Variants of a minibinder against ribosomal protein uS8

The starting design is an 85-residue minibinder that rests its opening loop and first two helices against a loop-rich face of the bacterial small ribosomal subunit protein uS8. All structures and binding effects here are inferred by computation, not observed in experiments.

Target sequence: MMDPIADMLTRIRNAAMAKKKEVLVPYSRIKFEIAKILEKERYVASVGISEEGAKMLILGLKYTDSKSVISSIKRISTVGRRMYIKYGDIKPVLNGFGIMIISTSSGIMTGREAKRAKMGGEVLCEIY

Starting binder sequence: DLKGEKLSTGFLRRALEIAAEEATNELAIRAADLLIHELKRRGGPQNRRLRRRAKAIRRKLKKGVSPAEVRRLMAEAARIVSLMQ

The binder's loop lays L2 against target L94, and E5 and L7 against target Y128. From helix 1, F11 nestles among target Y43, L94, F97 and Y128, while R14 forms a salt bridge with target E41. Binder A15 and I18, along with L27, R30, A31 and L34 of helix 2, gather around target F97. Each variant is compared with the reference, meaning the best design so far.

The predicted effect of L27R, in helix 2, is beneficial to affinity. Leucine simply rests on target F97. Arginine keeps that contact and adds a hydrogen bond to the backbone of target G96, which may outweigh having the positive charge of target R112 nearby. This variant becomes the reference.

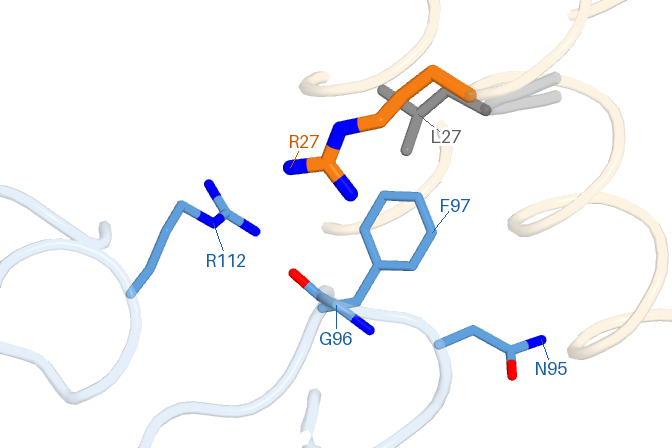
L27R, with the old side chain in gray, the new one in orange, and target N95, G96, F97 and R112 in blue. These views use one predicted model apiece and draw its polar contacts as dashes; the description keeps to bonds found in a majority of the models.

According to the structural model, R27Y decreases binding. Tyrosine hydrogen-bonds to target R112, but gives up the contacts with target G96 and F97, apparently a poor trade. R27 stays.

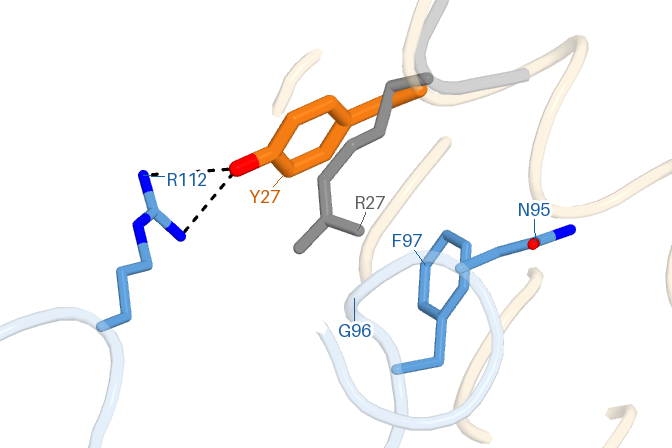
R27Y beside target N95, G96, F97 and R112.

The same position is changed with R27F, and the predicted outcome is a decline in binding. Phenylalanine cannot bond to the backbone of target G96 and only grazes target F97. Arginine is kept, and its combination of reach and hydrogen bonding seems to be what the alternatives lack.

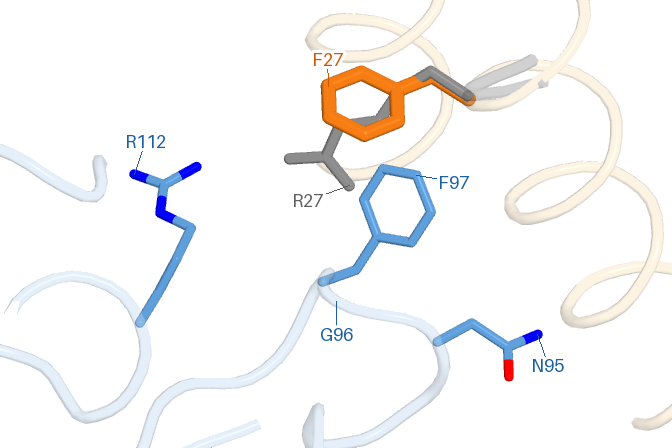
R27F beside target N95, G96, F97 and R112.

Should the binder carry R30G in helix 2, its affinity is expected to rise. The backbone hydrogen bond to target N95 survives, though neither this position nor binder L34 still leans on that residue. Binder R27 gains a bond to the N95 backbone, so removing bulk may let the target loop settle more comfortably. G30 joins the reference.

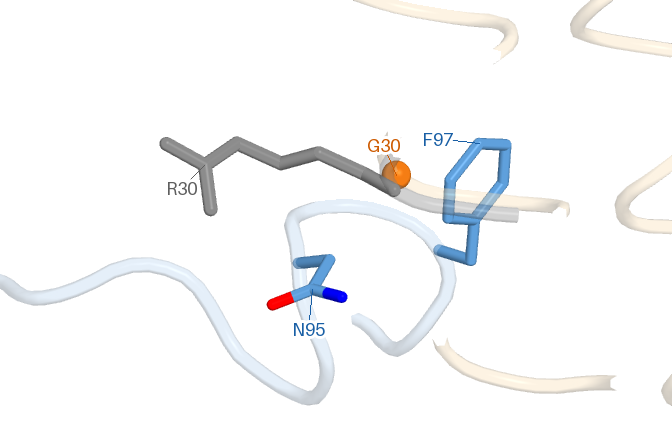
R30G with target N95 and F97.

L2E, when placed in the reference, leaves predicted binding about where it was. The loop leucine touches target L94, whereas glutamate finds no lasting partner, suggesting that this contact matters little. L2 remains.

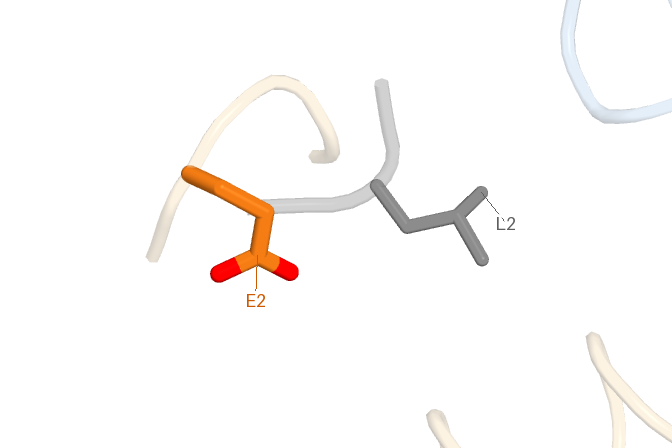
L2E, with the old binder overlaid on the new pose and no target residue near enough to draw.

Here's what L2V does in the model: it keeps affinity essentially unchanged. The smaller valine still reaches target L94, and the reference keeps its leucine.

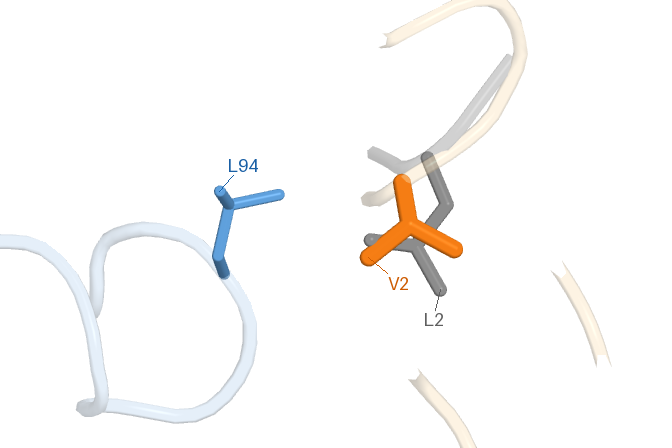
L2V with target L94.

The computed effect of L7F, further along the loop, is strongly detrimental to affinity. Phenylalanine retains leucine's contact with target Y128 and adds one with target L94, so the contacts do not explain the loss. L7 stays.

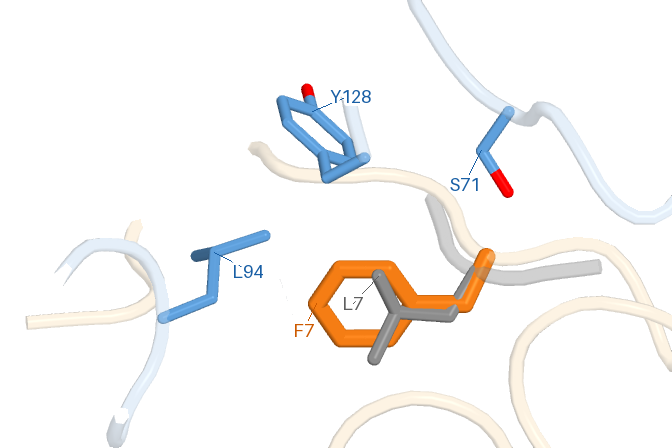
L7F with target S71, L94 and Y128.

In the structural model, the loop change E5R increases binding. Glutamate touches target L94 and hydrogen-bonds to target Y128, while arginine lies against both without that bond. A positive charge may better suit the neighborhood of target E126. R5 is carried forward.

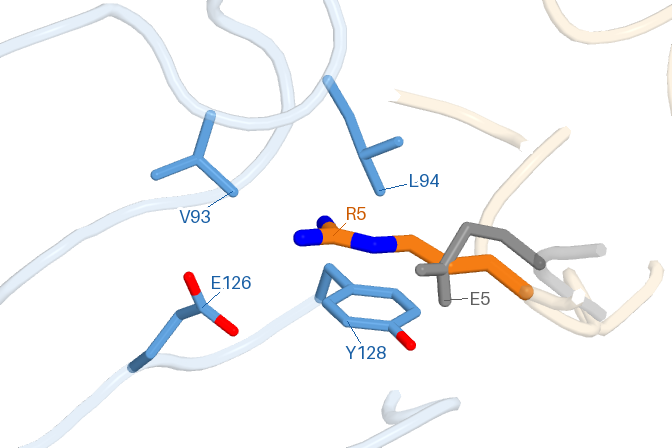
E5R with target V93, L94, E126 and Y128.

The binder's first residue is changed with D1S, and predicted binding is about the same. Aspartate only brushes target L94 and serine has no stable contact, so little seems to be at stake. D1 is retained.

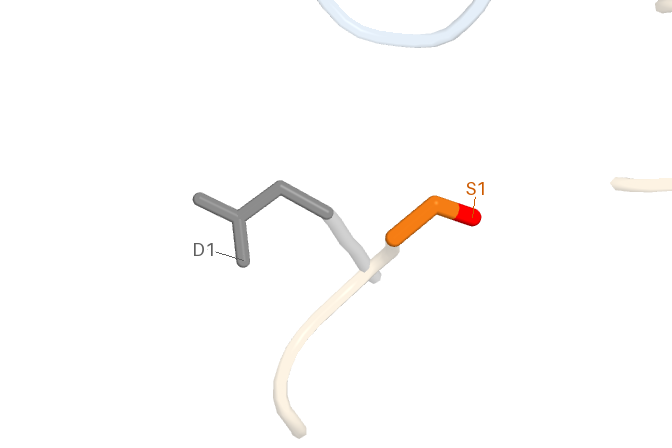
D1S, with no target residue near enough to draw.

With R13I in helix 1, affinity is expected to hold roughly steady. Isoleucine still touches target T64 but loses arginine's packing and salt bridge with target D65. Surface salt bridges compete with water, which may explain the lack of a penalty. The reference keeps R13.

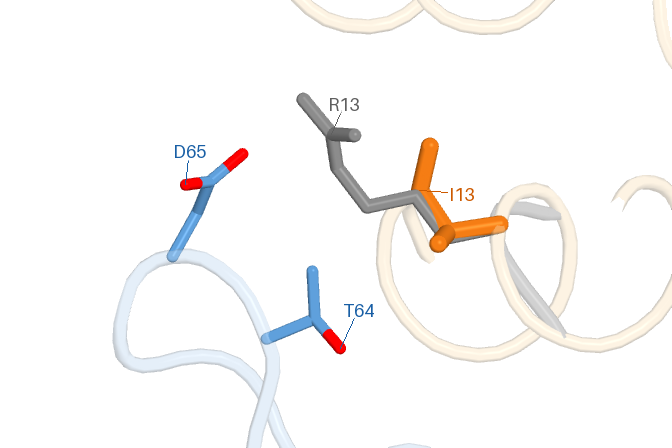
R13I with target T64 and D65.

L7F, placed in a reference that now carries R5, shifts predicted binding sharply for the worse. The ring again adds target L94 to the contact with target Y128, but this time binder L2 and L34 lose touch with L94. It may be crowding its neighbors, and it is not kept.

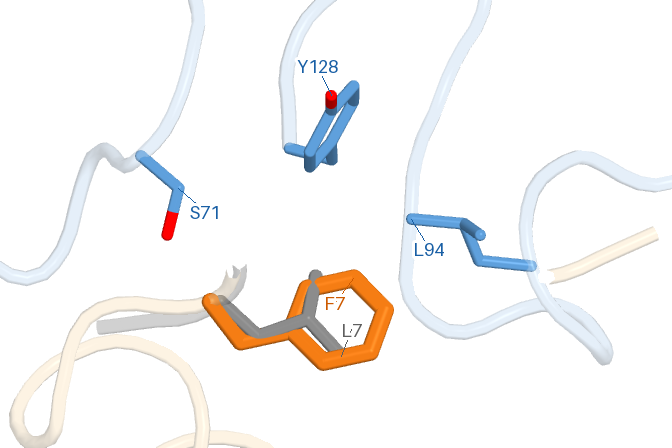
L7F in the binder carrying R5, with target S71, L94 and Y128.

Here's what F11H does in helix 1: it greatly lowers predicted affinity. Histidine touches the same target residues, Y43, L94, F97 and Y128, and even bonds to the F97 backbone. Binder L7 and L34 gain contacts, while R27 loses its bond to target N95. A polar ring is probably a poor substitute in such a hydrophobic pocket, and F11 stays.

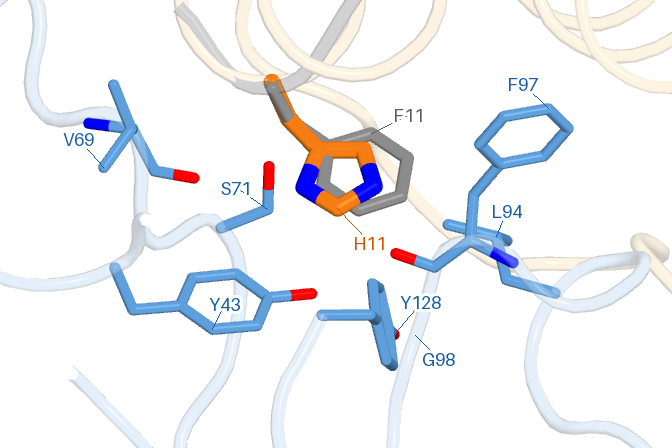
F11H among target Y43, V69, S71, L94, F97, G98 and Y128.

The modelled effect of G30F on affinity is detrimental. Phenylalanine preserves the backbone bond to target N95 and presses its side chain against that residue, as arginine did. Both fare worse than glycine, suggesting that bulk is unwelcome here. G30 remains.

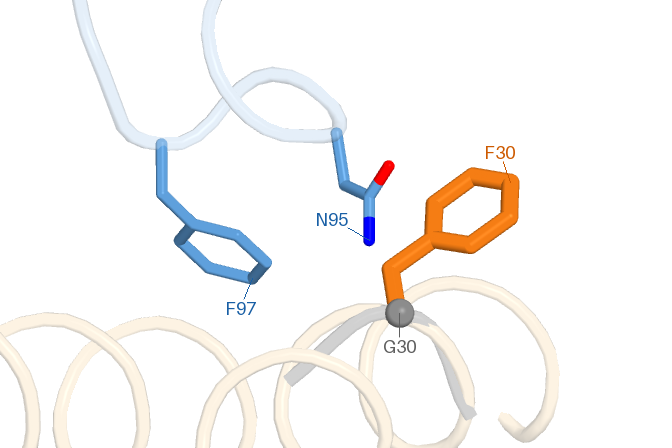
G30F with target N95 and F97.

According to the model, R14W in helix 1 weakens binding. Tryptophan lies against target R42, Y43, V69 and F97 and bonds to the R42 backbone. Gone are arginine's salt bridge to target E41 and its hydrogen bonds to target Y43 and the E41 and F97 backbones, as is binder R27's bond to target N95. Extra packing apparently cannot replace these polar contacts, so R14 stays.

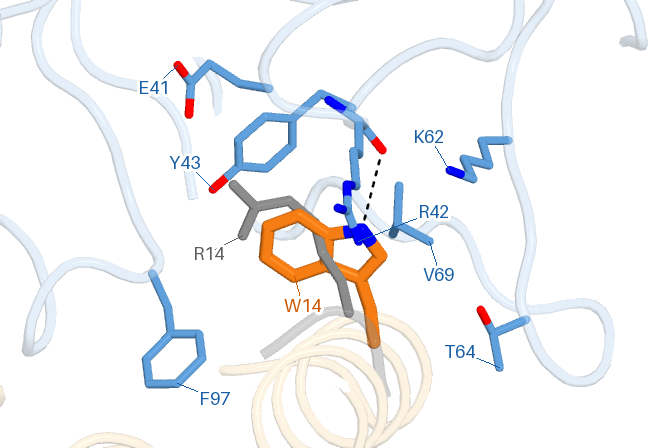
R14W among target E41, R42, Y43, K62, T64, V69 and F97.

The loop receives K6Q, and the computed outcome is no real change in binding. Lysine and glutamine both merely skim target S71 and Y128. The reference keeps K6.

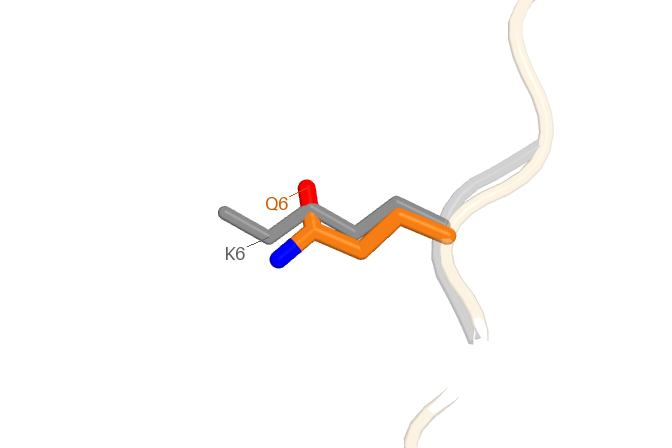
K6Q, with no target residue near enough to draw.

Should helix 1 carry G10K, affinity is predicted to rise. Glycine hardly reaches the target, while lysine lies along target K67 and S71 and hydrogen-bonds to the backbones of target S68 and I70. The surroundings adjust: binder R5 and L7 leave target Y128, L7 meets target L94, and F11 meets target S71. Binder S8 loses its bond to target S68, and R13 comes near the like charge of target K67. The new contacts seem to outweigh these costs, and K10 enters the reference.

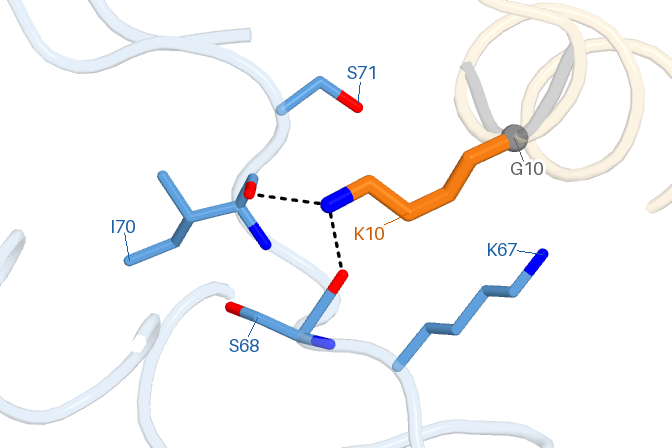
G10K, with the old binder overlaid on the new pose, beside target K67, S68, I70 and S71.

D1S, placed in this updated reference, leaves modelled binding about where it was. A faint contact with target P92 disappears and binder E21 gains a salt bridge to target R42, with no evident net benefit. D1 stays.

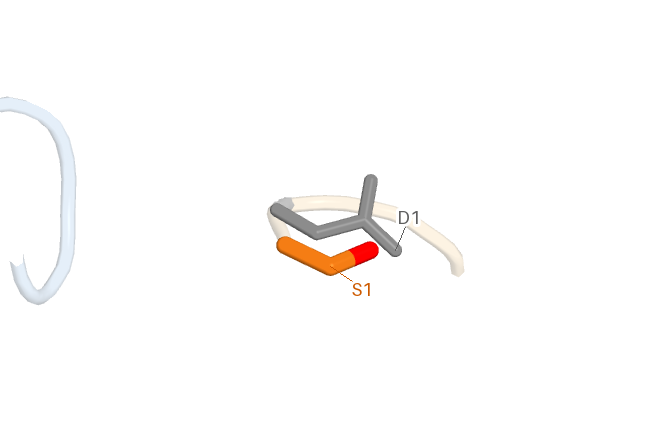
D1S in the binder carrying K10, with no target residue near enough to draw.

Here's what L7W does to predicted affinity: it lowers it steeply. Tryptophan touches target L94 as leucine does, and the backbone of binder K6 gains a bond to target Y128. These contacts do not account for the drop, though together with L7F it hints that large rings fit this loop badly. L7 is kept.

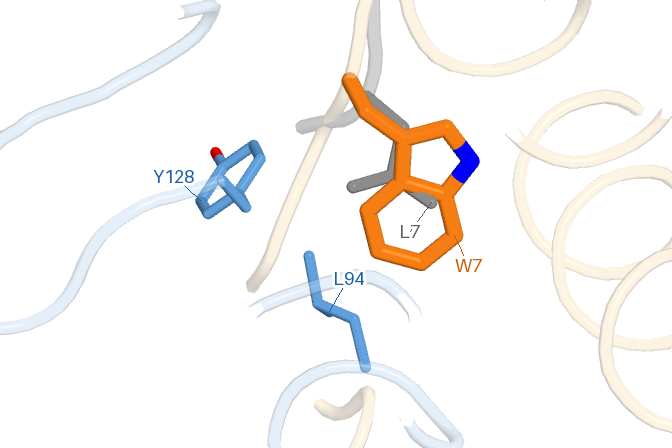
L7W with target L94 and Y128.

For L2I, little or no effect on affinity is expected. Isoleucine trades leucine's contact with target L94 for a glancing touch on L94 and N95, again suggesting a tolerant position. The reference is unchanged.

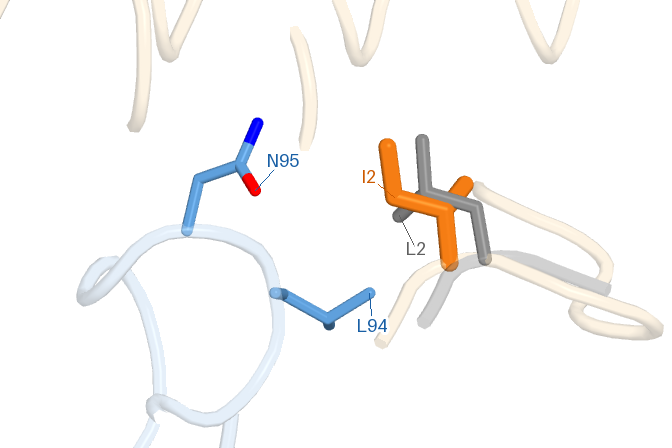
L2I with target L94 and N95.

The best design overall carries E5R, G10K, L27R and R30G. It is predicted to bind far better than the start, and its interface is modelled with confidence.

Final binder sequence: DLKGRKLSTKFLRRALEIAAEEATNERAIGAADLLIHELKRRGGPQNRRLRRRAKAIRRKLKKGVSPAEVRRLMAEAARIVSLMQ

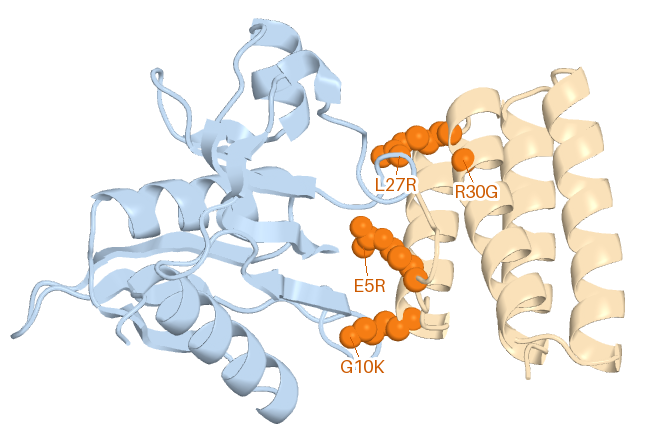
The final complex, with the target in pale blue, the binder in pale orange and the side chains that differ from the start as orange spheres.

The predictions favor a binder that covers target L94, F97 and Y128 with well-fitted hydrophobic side chains. That means phenylalanine at binder position 11 and leucine at 7, supported by A15, I18, A31 and L34, which touch the target but are not varied here.

Around that core, they favor long, positive side chains with polar partners: R5 pairs with target E126 in the final model, K10 bonds to the backbone of target S68 and I70, and R27 to that of target G96. Arginine is also preferred to tryptophan at binder position 14, although the final model shows it only against target V69, leaving the importance of its earlier bonds uncertain. Binder position 30 does best as glycine, meeting target N95 through its backbone.

The predictions argue against aromatic rings at binder positions 7 and 27, bulk at 30 and histidine at 11, even where these add contacts. Positions 1, 2, 6 and 13 appear largely indifferent to the changes tried.